How does a small protein grip a surface that is part greasy, part charged and part bare backbone? This site, on an FMN-binding domain-containing protein from Actinomycetes, asks for all three chemistries at once. Proline and tyrosine rings need nonpolar cover, an aspartate and an arginine need polar company, and the main chain offers hydrogen bonds to whatever can reach it.

The target's sequence is: MTGTATGRVSSTPYGPVQVAVTMVKGRITGIRALRTPTDAARSRQIAAMAVPRLTREALDAQGAGIDAVSGASYTSQGYVQSLQSALDRAGARAH

Our starting design is an 88-residue minibinder: MPDLSAEEAGDAAALALEAEVSRPRPSPEAARRALRSVIRRLSGDRFAFLTRLMRRIREFRRRFPGAEARRAEIFEAYDEVLGELFGY

Backbone model:
Amino acid sequence: MTGTATGRVSSTPYGPVQVAVTMVKGRITGIRALRTPTDAARSRQIAAMAVPRLTREALDAQGAGIDAVSGASYTSQGYVQSLQSALDRAGARAH
Amino acid sequence: MPDLSAEEAGDAAALALEAEVSRPRPSPEAARRALRSVIRRLSGDRFAFLTRLMRRIREFRRRFPGAEARRAEIFEAYDEVLGELFGY
């Protein structure tokens, strides 16, 4: 499993979250946030704090089974949902 | 005090924001109090309330471009309360 898979867009009250995952030989090597919430004035600041932590957690866990970031519940949930979708798509292509 | 559905609360919170932004001397404290008062009456789903409120704010921004820049302190006051009570 080597390549990039784009997750489904996950809706939050403050806007969409979407990620793409890059895999090399079945390992997650990178995760890129394609969309993050912007509807509330602070959403960009919250995403800027939360997304790097979620990405590190996901790389360490090699999956979407990660903890939410405090103060960023909706952003964390959206990130996890889109990441799981990306991983499911990457797995389906391997079969 | 009658309870509000998610849609009623979202509309009430949006109208309170619009009214405060339009005042000659808007008050961030008044905006916070108005939003907290609406949320105290909310009996419906939090997700639905926030979704409705954010949609109304987007519509307000489109109708009155530049309003957020002129009255940034009022929008920031709303964001503080929303973040405190619901997170992001």

Every structure and binding outcome here comes from computation, with nothing measured. Each mutant is built from and compared with the template, the best design up to that point.

Leu50, on the binder's third helix, rests against the target's Pro13, Tyr14 and Tyr74. Up, down or flat: where does L50I send predicted binding? Up. Isoleucine meets the same rings, so the contacts alone do not explain the gain. Branching closer to the backbone may simply fit this nonpolar patch better. Ile50 enters the template.

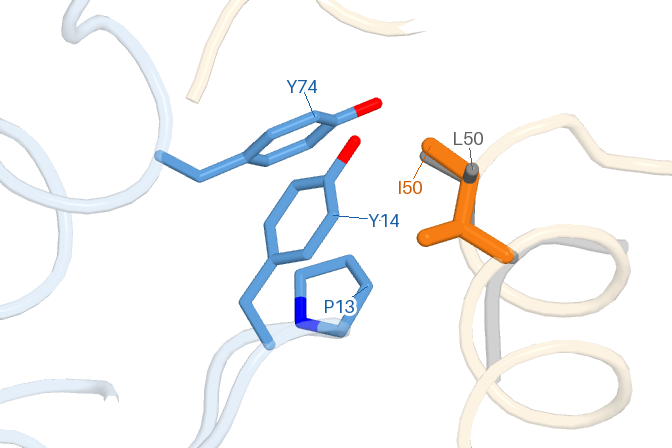
L50I beside the target's Pro13, Tyr14 and Tyr74, with the old side chain in gray, the new one in orange and target residues in blue. Here and below, any dashes link polar atoms that lie close in one sampled model; the description keeps to bonds found in a majority of the models.

Glu68 sits in a binder loop and only grazes the target's Ala41. How does E68T look for binding? Very poor: predicted binding drops sharply, and the mutant finds no reliable placement on the target. Threonine is shorter and uncharged, but so faint an original contact hardly accounts for the damage. Glu68 stays.

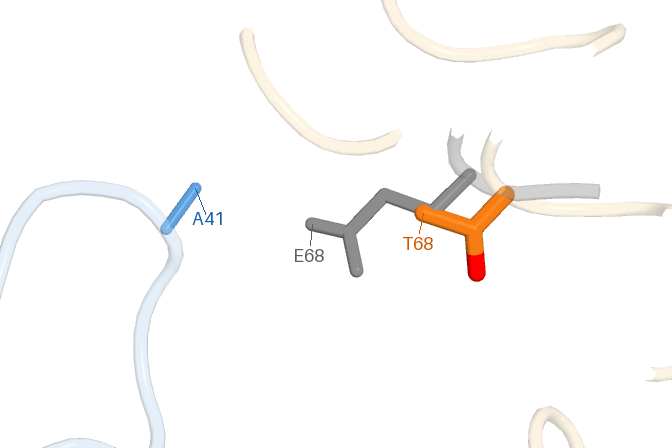
E68T near the target's Ala41.

Thr51, on the binder's third helix, just brushes the target's Pro13. Does T51S strengthen the hold? Yes, in the prediction it does. Serine lies properly against Pro13, perhaps because shedding a methyl group lets the helix settle closer to the ring. The template now carries Ile50 and Ser51.

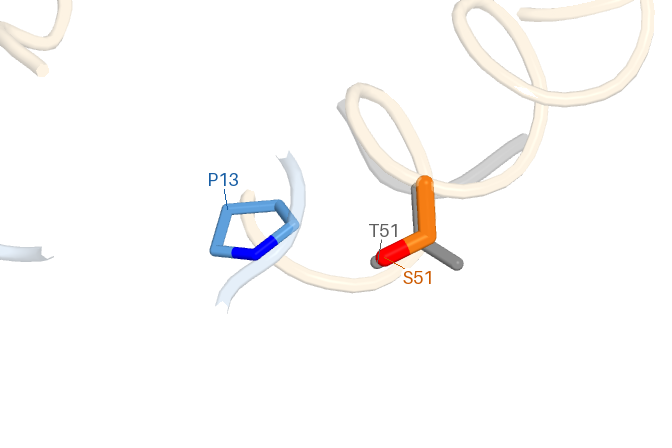
S51 replacing threonine, the T51S mutation, next to the target's Pro13.

The binder ends in Tyr88, which nestles among the target's Tyr14, Ala40, Arg42 and Ile46 while its backbone hydrogen-bonds to Gly71 and Thr75. Does Y88F move predicted binding up, down or not at all? Far down, with no dependable bound arrangement. Only a hydroxyl is removed, and the hydrogen bonds just named do not use it, so the contacts leave this unexplained. The template keeps Tyr88.

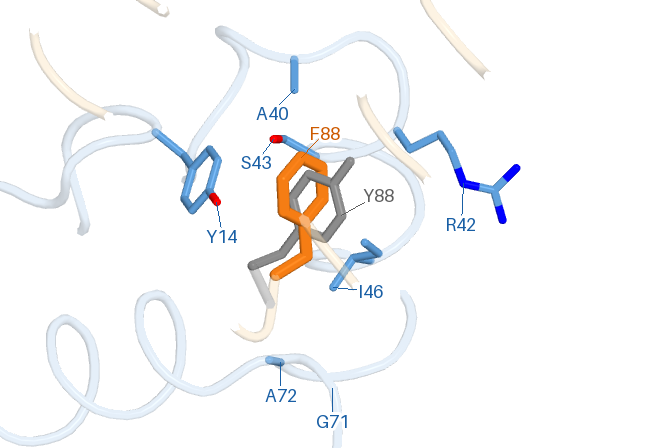
Y88F among target residues including Tyr14, Ala40, Arg42 and Ile46.

Phe47, on the binder's third helix, covers the target's Thr12, Pro13 and Tyr74. What are the prospects for F47M? Poor; computed binding deteriorates greatly. Methionine still reaches Pro13 and Tyr74 but loses Thr12. A flat aromatic face is a good partner for a proline ring, and a narrow, flexible chain probably cannot replace it. Phe47 remains.

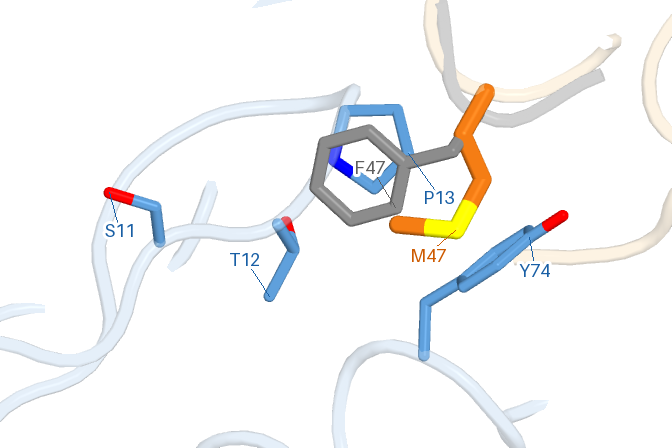
F47M with the target's Ser11, Thr12, Pro13 and Tyr74.

In the current template, Glu76 on the binder's fourth helix lies along the target's Arg42 and forms a salt bridge with it. Does E76Q tighten the grip? No, binding is predicted to weaken. Glutamine makes no lasting contact with the target. Since it has nearly the shape of glutamate, the missing negative charge is the likely cause. We keep Glu76.

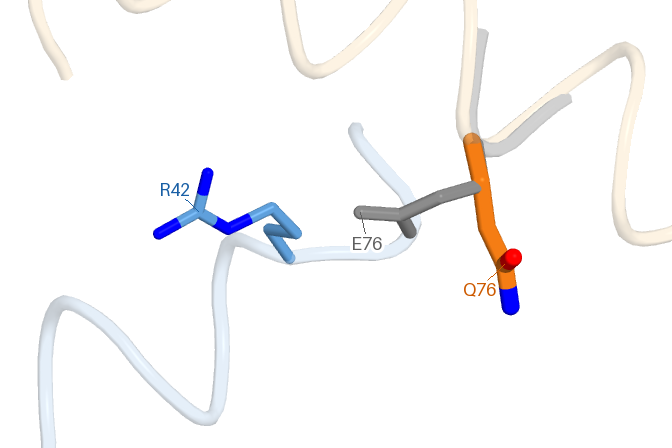
E76Q beside the target's Arg42.

Return to the binder's Glu68, with its glancing touch on the target's Ala41. Up, down or flat for E68M? Steeply down, by the calculation. Methionine has no persistent target contact, and the interface shifts elsewhere. The binder's Tyr88 picks up the target's Ser43, but Met54 loses Ala40, Arg58 no longer leans on Asp39, and Arg61 gives up its hydrogen bond to the Asp39 backbone. This suggests that the loop helps position the third helix. The template is unchanged.

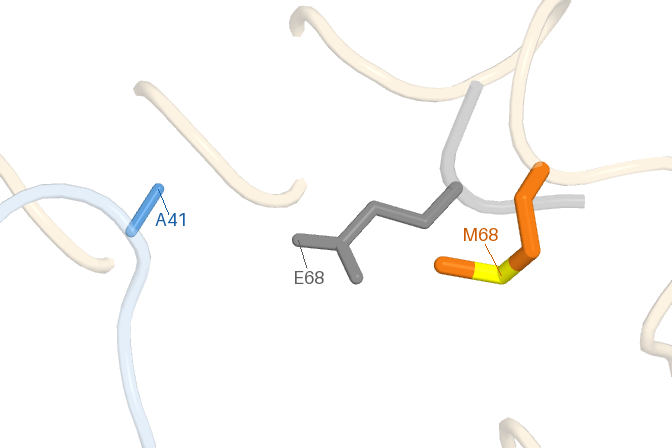
E68M near the target's Ala41.

The binder's Ser51 lies against the target's Pro13, and Tyr88 sits among Tyr14, Ala40, Arg42 and Ile46, tethered by its backbone to Gly71 and Thr75. How do S51T and Y88F look together? Very poor: modelled binding falls a long way, and no trustworthy complex emerges. Threonine was already the weaker choice at 51, and Y88F alone was costly in this template, so either could contribute. Neither is adopted.

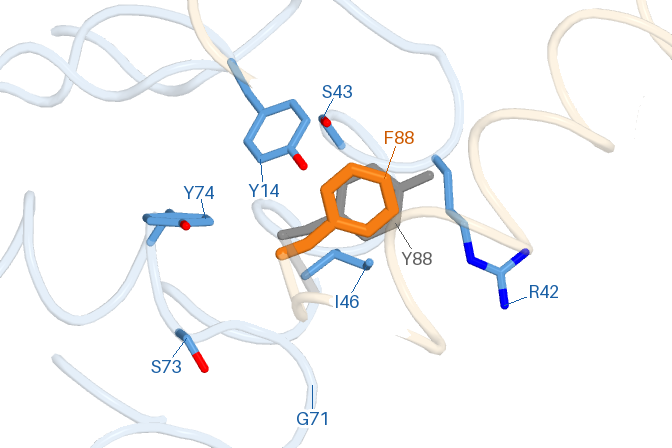
Y88F in the double mutant, with target residues including Tyr14, Arg42, Ile46 and Gly71.

Now pair S51K with G87S. The binder's Ser51 touches the target's Pro13, while Gly87, in the terminal loop, hydrogen-bonds through its backbone to Tyr14. Does this mutant hold on more strongly? Yes, predicted binding strengthens. Lys51 maintains contact with Pro13. Ser87 keeps the Tyr14 bond and adds hydrogen bonds to the target's backbone at Gly71, Ala72 and Ser73, as well as to the Ser73 side chain. A small hydroxyl suits such exposed main chain and could pin the binder's tail, though we cannot divide the credit between the mutations. Both join the template.

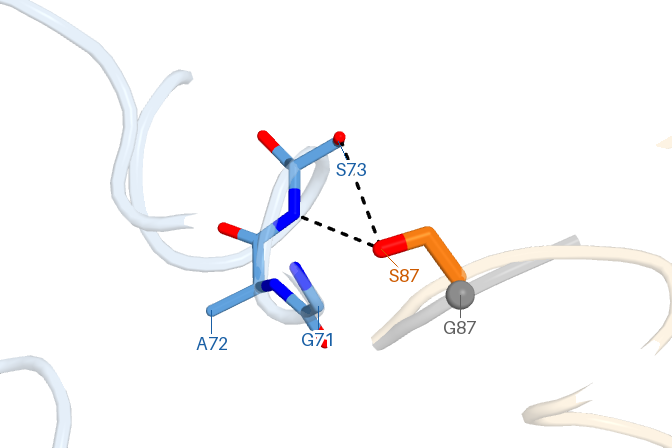
G87S with the target's Gly71, Ala72 and Ser73.

In this template, the binder's Tyr88 still contacts the target's Tyr14, Ala40, Arg42 and Ile46, with backbone bonds to Gly71 and Thr75. Which way does Y88F take predicted binding: up, down or flat? Up. Phenylalanine preserves all of those interactions, and the very mutation that was so costly before now helps. The only differences in background are at 51 and 87. Perhaps, once Ser87 secures the tail, a wholly nonpolar ring becomes the better fit, although the contacts do not establish this. Phe88 is carried forward.

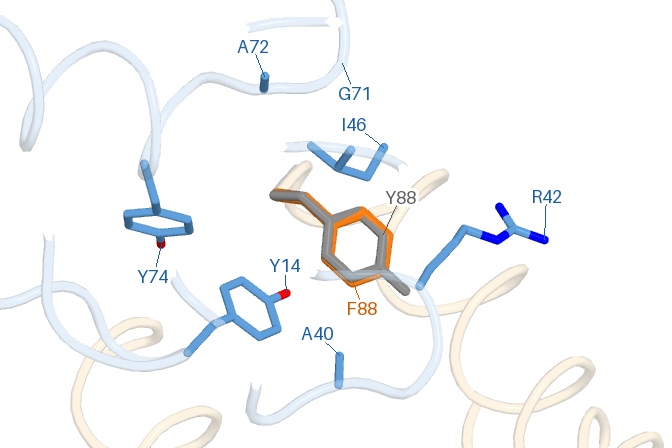
Y88F surrounded by target residues including Tyr14, Ala40, Arg42, Ile46 and Tyr74.

Glu80, on the binder's fourth helix, forms a salt bridge with the target's Arg42 in the starting design but only skims it in the present template. How does E80R fare? Badly; predicted binding deteriorates severely, and the binder has no convincing position on the target. Reversing the charge plausibly sets arginine against arginine, a repulsion that needs no close contact. Glu80 is retained.

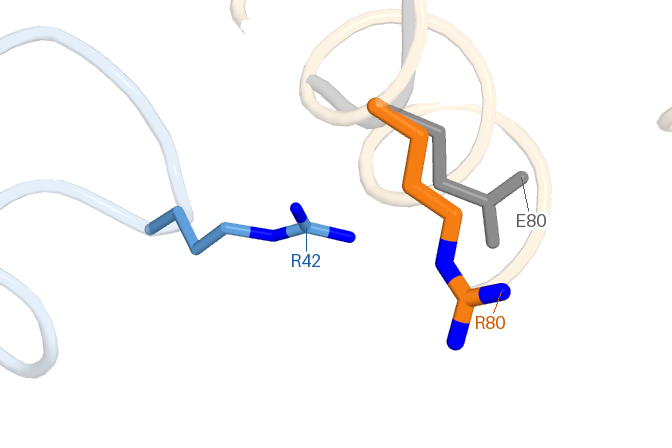
E80R near the target's Arg42, with the mutant laid onto the template's pose.

The binder's Glu68 still makes only fleeting contact with the target's Ala41. Does E68G improve the hold? No, binding is predicted to be much weaker, and the docking becomes uncertain. Threonine, methionine and glycine differ widely in size and flexibility, yet all lack the carboxylate. That charge may steady the binder's own structure or help attract the target, but the contacts cannot tell us. Glu68 stays.

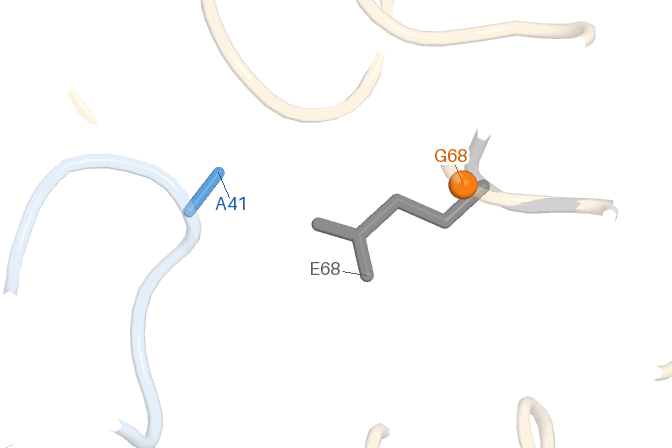
E68G near the target's Ala41, with the mutant superimposed on the template's pose.

Met54, on the binder's third helix, spans the target's Tyr14, Asp39 and Ala40. Is M54I up, down or flat? Predicted binding goes well down, a large loss. Isoleucine keeps Tyr14 and Asp39 but misses Ala40. Elsewhere the binder's Arg58 stops resting on Asp39, Ser87 loses its bond to the Ser73 side chain, and Phe88 parts from Ala40. A shorter, branched residue probably cannot bridge these target loops as methionine does. The template keeps Met54.

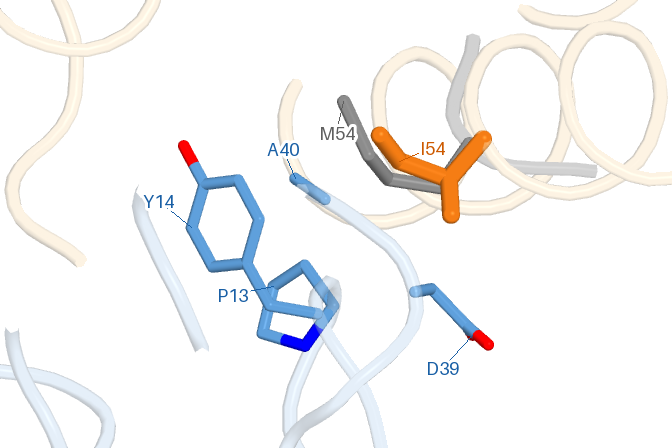
M54I with the target's Pro13, Tyr14, Asp39 and Ala40.

The binder's Ile57, on the third helix, scarcely reaches the target's Asp39. Asp79, on the fourth, lies against Ala41 and Arg42 and hydrogen-bonds to their backbone. How does I57L with D79E look? Poor; computed binding declines. Leu57 has no consistent target contact. Glu79 keeps the backbone bonds and adds contact with Ala40, but the binder's Met54 and Phe88 both lose that alanine. The longer acid may crowd them away, though I57L could also be responsible. Both mutations are dropped.

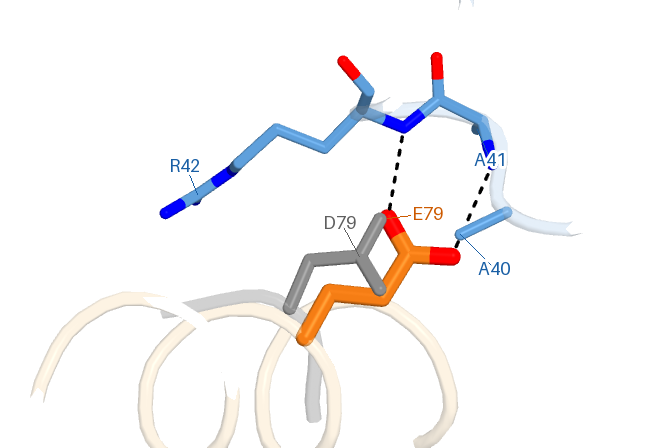
D79E beside the target's Ala40, Ala41 and Arg42.

The binder's Phe47 now covers the target's Thr12 and Pro13, and Met54 stretches across Tyr14, Asp39 and Ala40. Do F47Q and M54Q together strengthen binding? No, the prediction is far weaker, with no credible bound structure. Burying polar amides against largely nonpolar surface probably costs more in lost hydration than it returns, but the share of each mutation is unknown. The template stands.

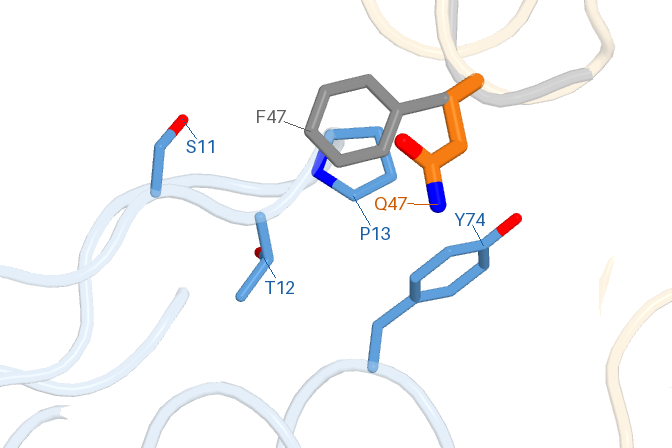
F47Q near the target's Ser11, Thr12, Pro13 and Tyr74, with the mutant laid onto the template's pose.

The binder's Ile50 sits against the target's Pro13, Tyr14 and Tyr74. Up, down or flat for I50L, which restores the original residue? Sharply down in the prediction, with no well-defined placement. The direction agrees with the earlier preference for isoleucine. Yet leucine is accommodated in the starting design, so the later mutations may have made the fit more dependent on isoleucine's shape. Ile50 is kept.

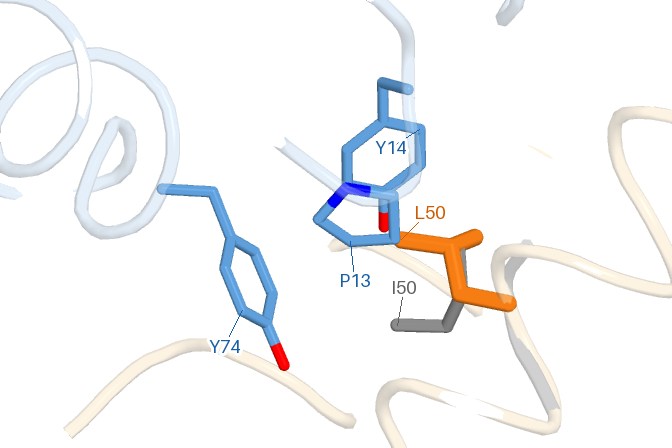
I50L with the target's Pro13, Tyr14 and Tyr74, the mutant overlaid on the template's pose.

The best design overall therefore carries L50I, T51K, G87S and Y88F. It is predicted to bind far better than the starting design, with a confidently modelled interface.

Its sequence is: MPDLSAEEAGDAAALALEAEVSRPRPSPEAARRALRSVIRRLSGDRFAFIKRLMRRIREFRRRFPGAEARRAEIFEAYDEVLGELFSF

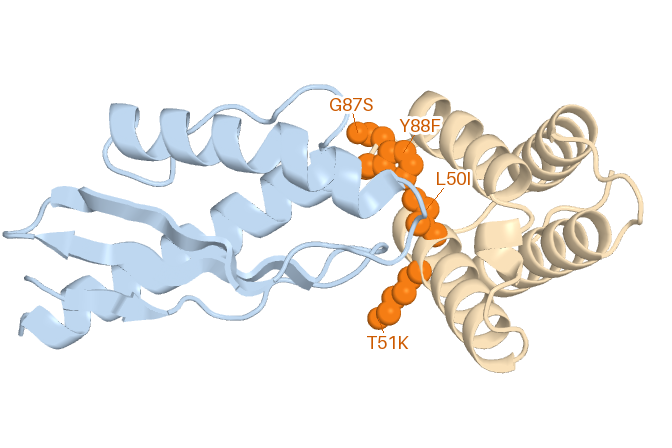
The whole final complex, with the target in pale blue, the binder in pale orange and side chains that differ from the start as orange spheres.

So what does this target want? The predictions favor closely shaped nonpolar cover from the binder's third helix: aromatic Phe47 over the target's Thr12 and Pro13, branched Ile50 against Pro13, Tyr14 and Tyr74, and long, flexible Met54 reaching from Tyr14 to Ala40. Even conservative swaps are costly at these positions, whereas 51 accepts either serine or lysine beside Pro13.

They also favor complementary charge. The binder's Arg58 and Arg61, never varied here, engage the target's Asp39, while Asp79 bonds to the backbone of Ala41 and Arg42, with Glu76 and Glu80 supplying negative charge nearby. Avoid neutralizing Glu76, making 80 positive, or replacing Glu68, whose faint contact understates its predicted importance.

At the binder's tail, the predictions favor a small hydroxyl at 87, bonding to the target's Gly71 through Ser73, followed by an aromatic ring at 88 among Tyr14, Ala40, Arg42 and Ile46. Phenylalanine comes out ahead there only alongside Lys51 and Ser87, so avoid judging that position apart from the rest of the design.